# Fitting a nanobody to a bacterial nucleotidyl transferase domain

The surface this nanobody covers combines a patch of aromatic and aliphatic side chains with a neighboring cluster of acids. It belongs to a polymerase nucleotidyl transferase domain-containing protein from bacterium BMS3Abin04. Every structure and outcome here is a prediction model's reading of the interface, not a laboratory measurement.

Target sequence: MVTRETRLIIKKYILELEKNGLEISKVFLFGSHAYGTPSKDSDIDLLIISPQFDSKDREKYSAILWMATETVDYLIEPIGVGENFFNSNEFSPLLDLVKAKGLEIAA

Starting nanobody: QVQLQESGGGLVQAGGSLRLSCAASGSIFSIFFVGWYRQAPGKQRELVAVIRKSGTYYADSVKGRFTISRDNAKNTVYLQMDSLRPEDTAVYYCNALDVVTVGANYWGQGTQVTVSS

Backbone model:
């Protein structure tokens, strides 16, 4: 399902995020690389869970997500959410999709 | 701030088709997840379909019959519903998620779809 190349790209991205000060709780892969038929041009869709996205400084940490794609792989399309949002019982198309079909990536 | 307005619901016979629209004001859909949910009387709200920049998702109960799409020029997301069944009867809600700026959901007020046998 998930290619070795794609897994290595994701691990490099996680390391880059941690290097820049992001405290990562969980990472999920979703989209075509998780449950579809990806091409070599398909975005690598990642959901990044961090307590830092629950804070007023969330825009600073969101910038880190996008800057790291330039270093690692521009096909990475990251979304950052806080632990409070992730653990909520609210309906959300992102969370409902990831919980149903997403793949958790070991950090 | 985003405001959502659903339209296109109505009464249709089984086997028929409807196209729902979710028109957004404000933010550009290119950075949002947009989902359609439905809620039948006495049931919990359930996810029907999701669209984002890089792909779509469908609940198993509607796969092959429903198609979600978007028109970025009109800031509108559509749900084309074909081969409708009485069990598709529900209020359909549009939800847009902005995870880049604020991480907040925006809901429309819903549109009723009734499928007669």
């Amino acid at each position: 399902m998930v290619t070795r190349e794609t897994r290595l790209i994701i691990k490099k991205y996680i390391l880059e995020l941690e290097k820049n000060g992001l405290e990562i709780s969980k990472v999920f892969l979703f989209g075509s690389h998780a449950y579809g038929t990806p091409s070599k041009d398909s975005d690598i869709d990642l959901l990044i869970i961090s307590p830092q996205f629950d804070s007023k400084d969330r825009e600073k940490y969101s910038a880190i997500l996008w800057m790291a794609t330039e270093t690692v792989d521009y096909l990475i399309e990251p979304i950052g959410v806080g632990e409070n949002f992730f653990n909520s019982n609210e309906f959300s198309p992102l969370l409902d999709l990831v919980k149903a079909k997403g793949l958790e990536i070991a950090a | 701030q985003v405001q959502l307005q659903e339209s296109g619901g109505g009464l249709v016979q089984a086997g028929g088709s409807l196209r729902l629209s979710c028109a957004a004001s404000g933010s550009i859909f290119s950075i949002f997840f947009v989902g359609w949910y439905r809620q039948a009387p006495g049931k919990q709200r359930e996810l029907v379909a999701v669209i984002r920049k890089s792909g779509t998702y469908y609940a198993d109960s509607v796969k092959g019959r429903f198609t979600i799409s978007r028109d970025n020029a009109k800031n509108t997301v559509y749900l084309q519903m074909d081969s409708l069944r009485p069990e598709d009867t529900a209020v359909y809600y549009c939800n847009a998620l902005d995870v880049v700026t604020v991480g907040a959901n925006y809901w429309g007020q819903g549109t009723q779809v009734t499928v007669s046998s």

Residues are numbered sequentially along each chain, without an antibody numbering scheme. At the start, the binder's framework and three CDR loops surround target Phe91, Pro93 and Leu94, while CDR2 reaches target Asp43, Asp45 and Glu77. All mutations are in the binder, and each variant is compared with the parent sequence, the best design so far.

## 1. V50P and L97I

With V50P in CDR2 and L97I in CDR3, predicted affinity decreases sharply. In the parent, binder Val50 rests against target Pro93, and binder Leu97 against target Phe85 and Leu94. The variant has no reliable pose. Proline may distort the strand that carries it, but the two mutations cannot be judged separately.

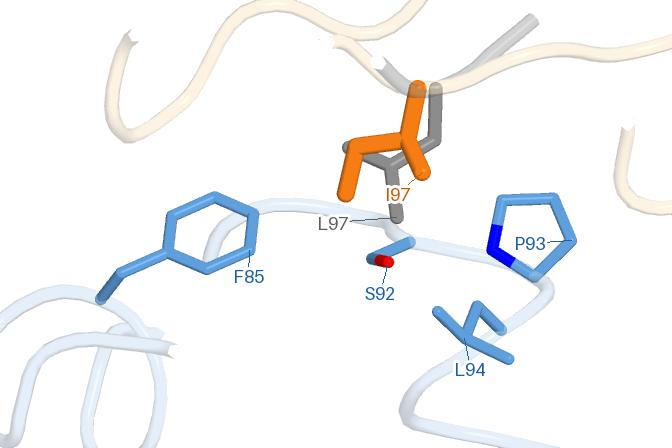
L97I near target Phe85, Pro93 and Leu94, with the old side chain gray, the new one orange and target residues blue. These views use one predicted model apiece and draw its polar contacts as dashes; the text goes by what most predictions agree on, which may be fewer bonds.

## 2. L97F

Alone, L97F is predicted to be tolerated. The ring keeps leucine's contacts with target Phe85 and Leu94 and adds Ser92 and Pro93. There seems to be room for an aromatic group, but the added contact brings no clear gain, so the parent stays.

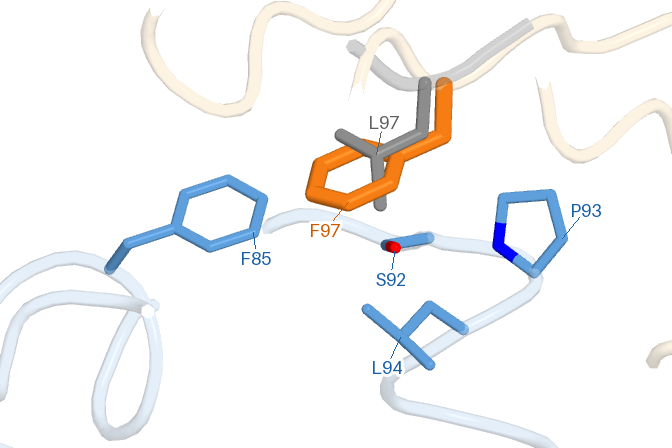
L97F beside target Phe85, Ser92, Pro93 and Leu94.

## 3. R52K and V100Y

Pairing R52K in CDR2 with V100Y in CDR3 leaves predicted affinity about level. Binder Arg52 forms salt bridges with target Asp45 and Glu77; lysine keeps only the first and leans on target Phe30. Tyrosine reaches target Trp66, where valine had no steady partner. Gains and losses may cancel, and neither mutation is kept.

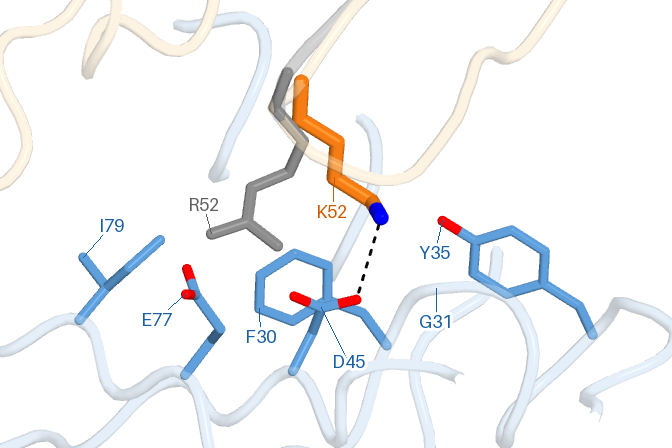
R52K among target Phe30, Asp45 and Glu77.

## 4. F33R and G35A

The CDR1 mutations F33R and G35A are predicted to be severely damaging. Binder Phe33 lies against target Phe30, Ile79, Pro93 and Leu94, while binder Gly35 just grazes Pro93. The variant cannot be placed with confidence. Burying a charge among these nonpolar groups is probably costly, and alanine may add crowding.

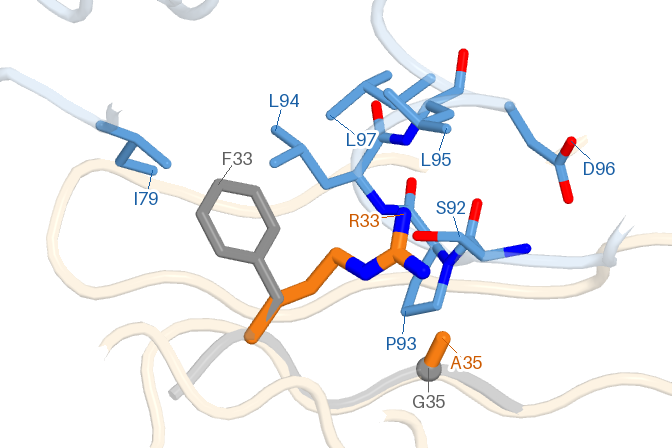
F33R and G35A laid onto the parent's pose, near target Ile79, Pro93 and Leu94.

## 5. F33L, N95S, T101K and N105K

Combining F33L with the CDR3 mutations N95S, T101K and N105K is expected to hurt. In the parent, binder Phe33 and Asn95 both touch target Pro93, binder Asn105 hydrogen-bonds to the backbone of target Phe91, and binder Thr101 skims target Arg58. Lysine might be repelled by that arginine, but with no dependable pose the cause stays open.

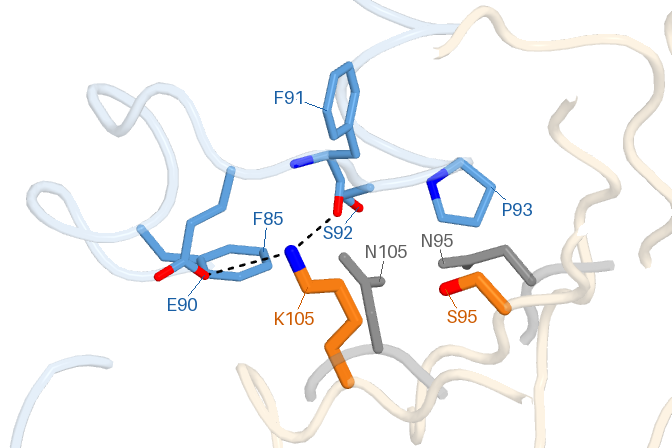
N105K and N95S near target Phe85, Phe91, Ser92 and Pro93.

## 6. Y57H and V99I

Predicted affinity decreases with Y57H in CDR2 and V99I in CDR3. Binder Tyr57 lies along target Leu97 and Lys101, and binder Val99 meets target Ile79. The smaller, more polar histidine may cover that helical surface less well, though the variant's pose is too uncertain to tell.

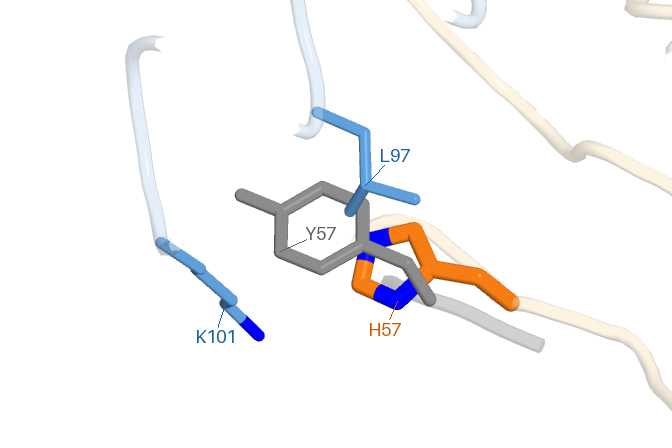
Y57H beside target Leu97 and Lys101.

## 7. S54Q and V99N

S54Q in CDR2, together with V99N, scores about the same as the parent. Glutamine still touches target Asp43 but lacks serine's hydrogen bond to target Asp45. Asparagine loses valine's contact with target Ile79, and binder Arg52 lets go of target Glu77. These contacts appear dispensable in this setting, and the parent is unchanged.

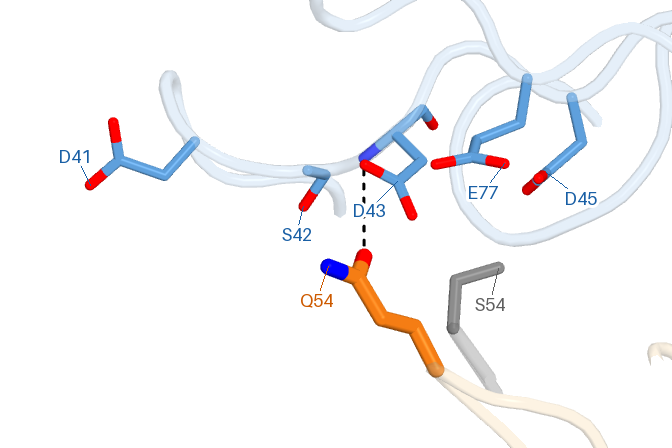
S54Q near target Asp43, Asp45 and Glu77.

## 8. G55I

G55I, in CDR2, increases predicted affinity greatly. Glycine has no steady partner, whereas isoleucine settles against target Phe30 and Gly31. Elsewhere, binder Leu47 gains contact with target Asp96, binder Tyr37 leaves target Pro93, and binder Arg52 loses its salt bridge to target Asp45. Covering unused nonpolar surface probably outweighs those losses. This variant becomes the parent sequence.

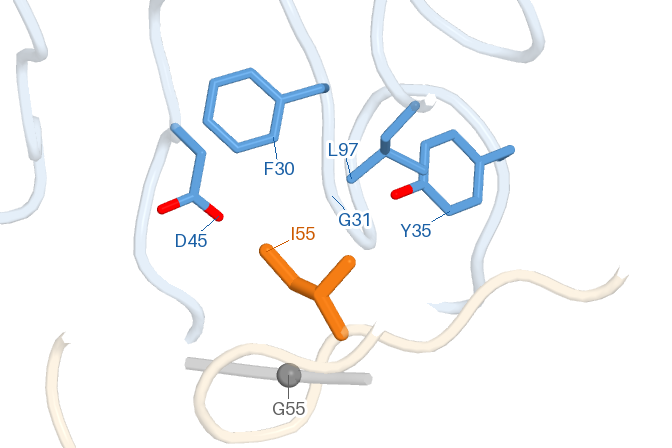
G55I beside target Phe30, Gly31 and Tyr35.

## 9. V34F, L97A, V102E and G103T

The set V34F, L97A, V102E and G103T is far inferior by the score. In the parent, binder Leu97 touches target Phe85, Pro93 and Leu94, and binder Val102 meets target Arg58; binder Val34 and Gly103 have only glancing contacts. No convincing pose emerges. Alanine could leave a cavity, and phenylalanine at position 34, normally inward-facing, could strain the nanobody's core.

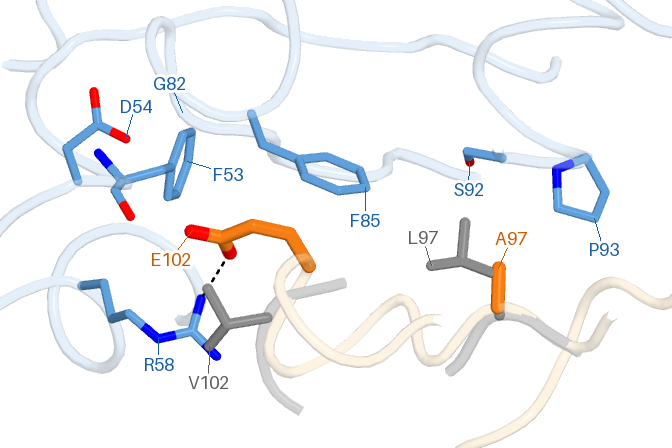
V102E and L97A near target Arg58, Phe85 and Pro93.

## 10. Y57W

Y57W on its own is expected to hurt. Binder Tyr57 now contacts target Leu97, Ala100 and Lys101, and tryptophan loses Ala100. The larger ring system apparently fits this helix less well than tyrosine does.

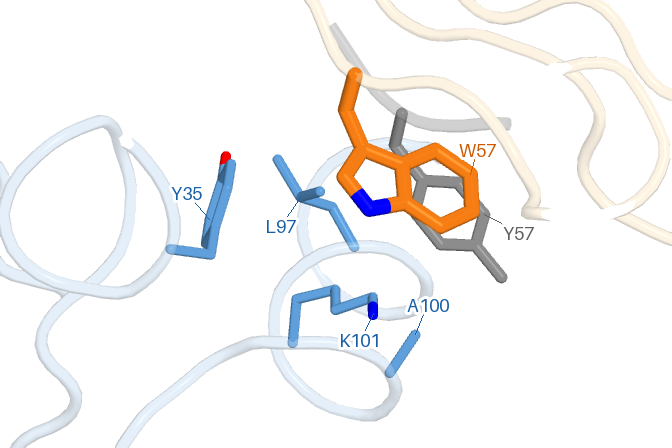
Y57W beside target Leu97, Ala100 and Lys101.

## 11. L97F

On the Ile55 parent, L97F makes little predicted difference. Phenylalanine touches target Phe85, Pro93 and Leu94, just as leucine does, while binder Phe33 loses contact with Pro93. The two rings may compete for the same surface. The mutation is not kept.

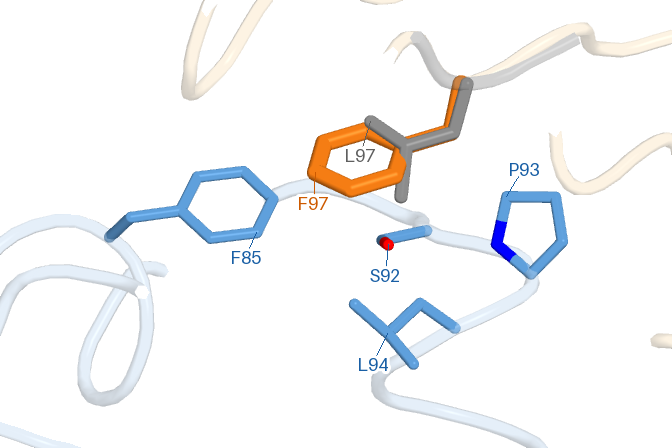
L97F among target Phe85, Ser92, Pro93 and Leu94.

## 12. F33V and R52Y

Together, F33V and R52Y are predicted to be advantageous. Valine keeps target Pro93 and Leu94 but gives up phenylalanine's contacts with target Phe30, Ile79 and Leu97. Tyrosine trades arginine's salt bridge to target Glu77 for contact with Phe30 and Ile79. Meanwhile, binder Lys53 pairs with target Asp45, and binder Val50 and Ile55 reach target Leu97.

The mutations look complementary: shrinking one side chain may make room for the other's ring, while a neighboring lysine takes over the charge pairing. Both are carried forward.

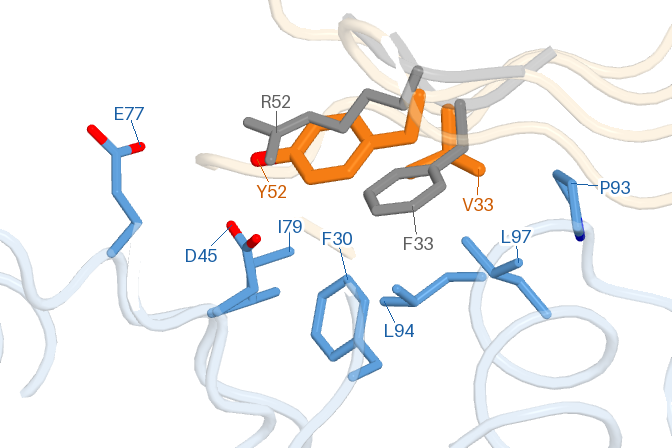
F33V and R52Y near target Phe30, Ile79, Pro93 and Leu94.

## 13. V34Y, K53Y, V100K and T101Q

Predicted affinity decreases steeply with V34Y, K53Y, V100K and T101Q. Binder Lys53 forms salt bridges with target Asp43, Asp45 and Glu77 in the parent, and tyrosine finds no steady partner. Target Arg58 also loses a backbone hydrogen bond with binder position 101 and a faint contact with position 100. Position 34 still only brushes target Pro93. The lost charge pairing is a likely contributor, though it is not tested alone.

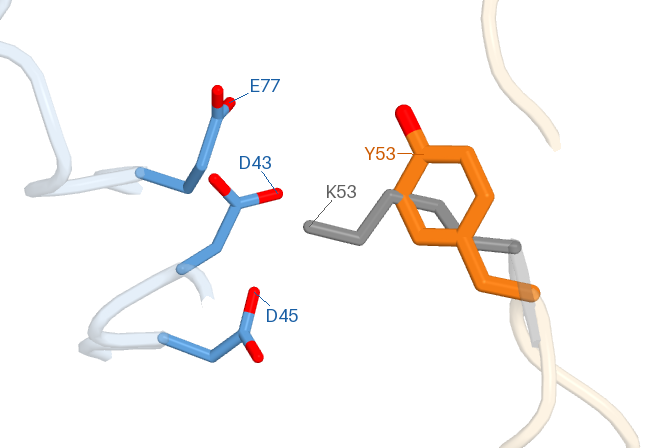
K53Y facing target Asp43, Asp45 and Glu77.

## 14. G35E, I55L, L97V and V99I

G35E, I55L, L97V and V99I together are expected to hurt badly. In the parent, binder Ile55 nestles against target Phe30, Gly31, Tyr35 and Leu97, while binder Leu97 and Val99 cover target Phe85, Leu94 and Ile79. The variant's placement is unreliable. Three mutations reshape nonpolar contacts, but the most drastic is probably the acid replacing binder Gly35, next to target Pro93.

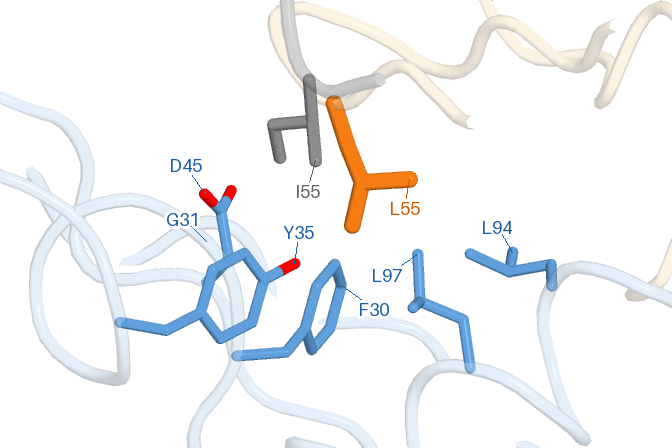
I55L among target Phe30, Gly31, Tyr35 and Leu97.

## 15. I28T, L97F, V99T and N105Q

The variant carrying I28T, L97F, V99T and N105Q is superior by the score. Position 28, in CDR1, stays clear of the target, and Thr99 keeps valine's contact with target Ile79. Binder Phe97 adds target Pro93 to Phe85 and Leu94. Binder Gln105 preserves the hydrogen bond to the target's Phe91 backbone, adds one to Ser92, and lies against Phe85 and Ser92. Elsewhere, binder Tyr37 regains target Pro93, and binder Val102 shifts from target Val81 and Phe85 to Phe53.

Glutamine's longer reach is a plausible contributor, since L97F alone was neutral on earlier parents, but no mutation is isolated here. All four enter the parent sequence.

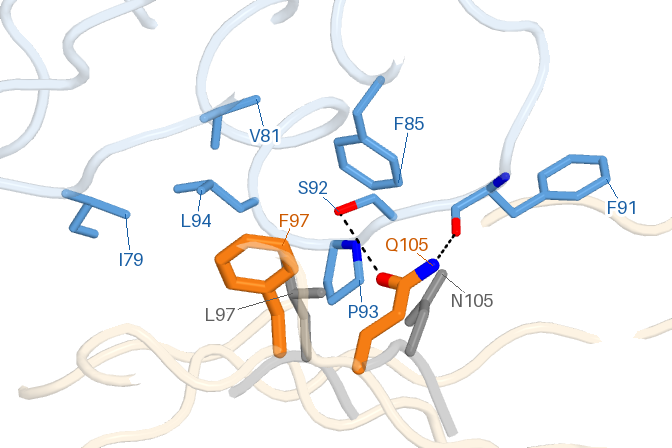
L97F and N105Q near target Phe85, Phe91, Ser92 and Pro93.

## 16. G103S

The CDR3 mutation G103S is predicted to be tolerated. Glycine has no steady contact, while serine hydrogen-bonds to the backbone of target Gly82 and touches target Phe85. A new hydrogen bond often just replaces one to water, which may explain the lack of gain. Glycine stays.

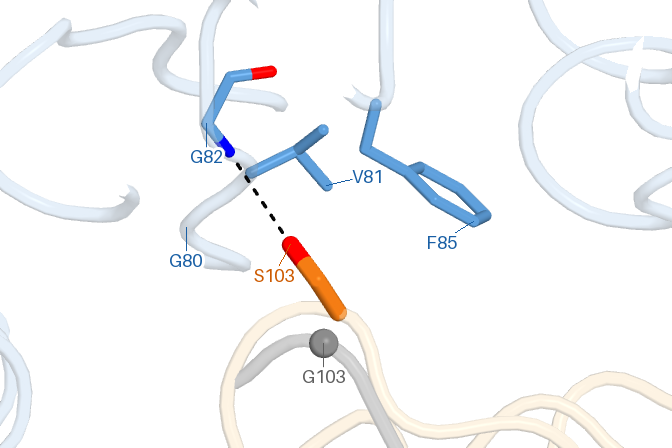
G103S beside target Gly82 and Phe85.

## 17. V50G, Y52S, T101S and V102T

With V50G, Y52S, T101S and V102T, predicted affinity decreases markedly. The parent uses binder Val50 to cover target Pro93 and Leu97, binder Tyr52 for target Phe30 and Ile79, and binder Val102 for target Phe53, Arg58 and Gly80. Binder Thr101 hardly reaches target Glu59. The model finds no trustworthy pose, perhaps because so much nonpolar surface disappears at once.

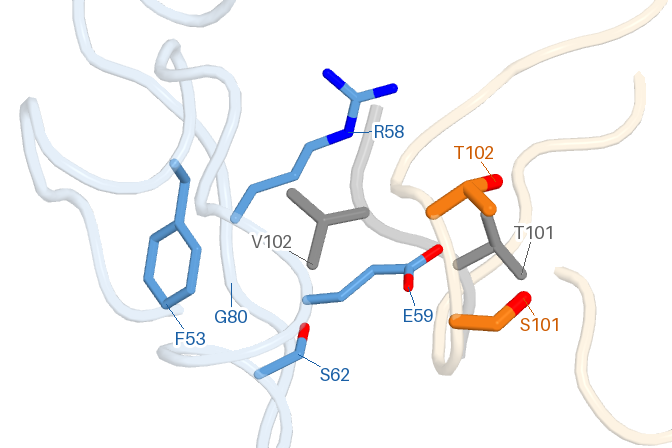
V102T and T101S near target Phe53, Arg58 and Glu59.

## 18. Y52N and T99S

Y52N with T99S is predicted to be strongly damaging. Asparagine only brushes target Phe30 and loses tyrosine's contact with target Ile79. Serine still touches Ile79 and gains a backbone hydrogen bond with target Arg58. Binder Lys53 loses its salt bridges to target Asp43 and Asp45, and binder Tyr57 slides from target Ala100 to Leu97. The ring at position 52 may therefore help position the rest of CDR2.

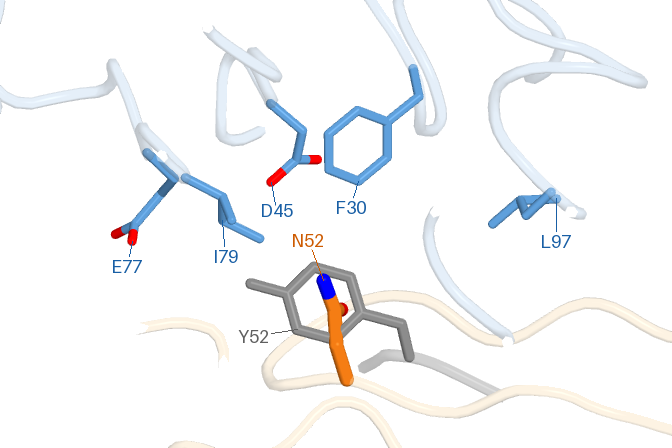
Y52N near target Phe30, Asp45 and Ile79.

## 19. G35M and Y57F

G35M and Y57F give a variant that is much inferior by the score. Binder Gly35 sits just off target Pro93, and binder Tyr57 rests on target Ala100 and Lys101; the variant has no credible pose. Phenylalanine removes only a hydroxyl, whereas methionine adds a whole side chain, so crowding at position 35 is a reasonable but unproven explanation.

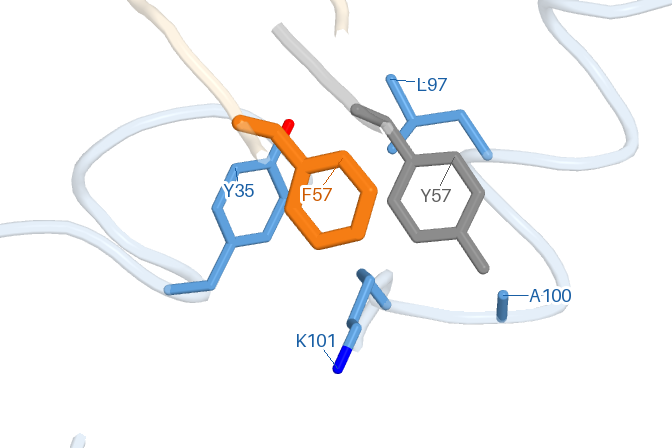
Y57F beside target Leu97, Ala100 and Lys101.

## The resulting design

The best design is variant 15, which carries I28T, F33V, R52Y, G55I, L97F, V99T and N105Q. It is predicted to bind far better than the starting nanobody, with a confidently modelled interface.

Final sequence: QVQLQESGGGLVQAGGSLRLSCAASGSTFSIFVVGWYRQAPGKQRELVAVIYKSITYYADSVKGRFTISRDNAKNTVYLQMDSLRPEDTAVYYCNAFDTVTVGAQYWGQGTQVTVSS

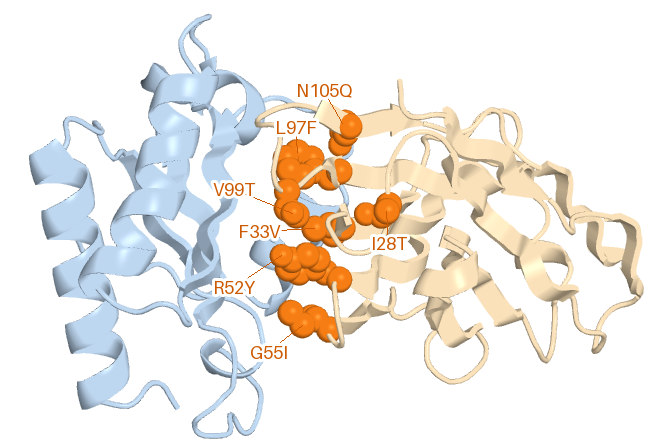
The final complex, with the target pale blue, the binder pale orange and side chains that differ from the start as orange spheres.

## What this target wants from a binder

The predictions favor broad nonpolar coverage. Isoleucine at binder position 55, against target Phe30 and Gly31, is the clearest single gain. Tyrosine at 52, paired with valine at 33, covers target Phe30, Ile79, Pro93 and Leu94. Binder Val50 and either leucine or phenylalanine at 97 complete the packing around target Pro93. Framework residues Tyr37, Arg45 and Trp107 enclose target Phe91, although they were never varied.

Around that core, the favored design places binder Lys53 against the target's acidic cluster, Tyr57 along the helix bearing target Ala100 and Lys101, and Val102 by target Phe53 and Arg58. Binder Gln105 supplies hydrogen bonds to target Phe91 and Ser92.

The predictions argue against tryptophan at binder position 57. They also disfavor replacing Gly35, putting a charge at 33, placing small polar residues at 52, removing the charge at 53, and shrinking 50 or 97, though these warnings all come from combined mutations. Extra contacts alone do not guarantee a predicted gain.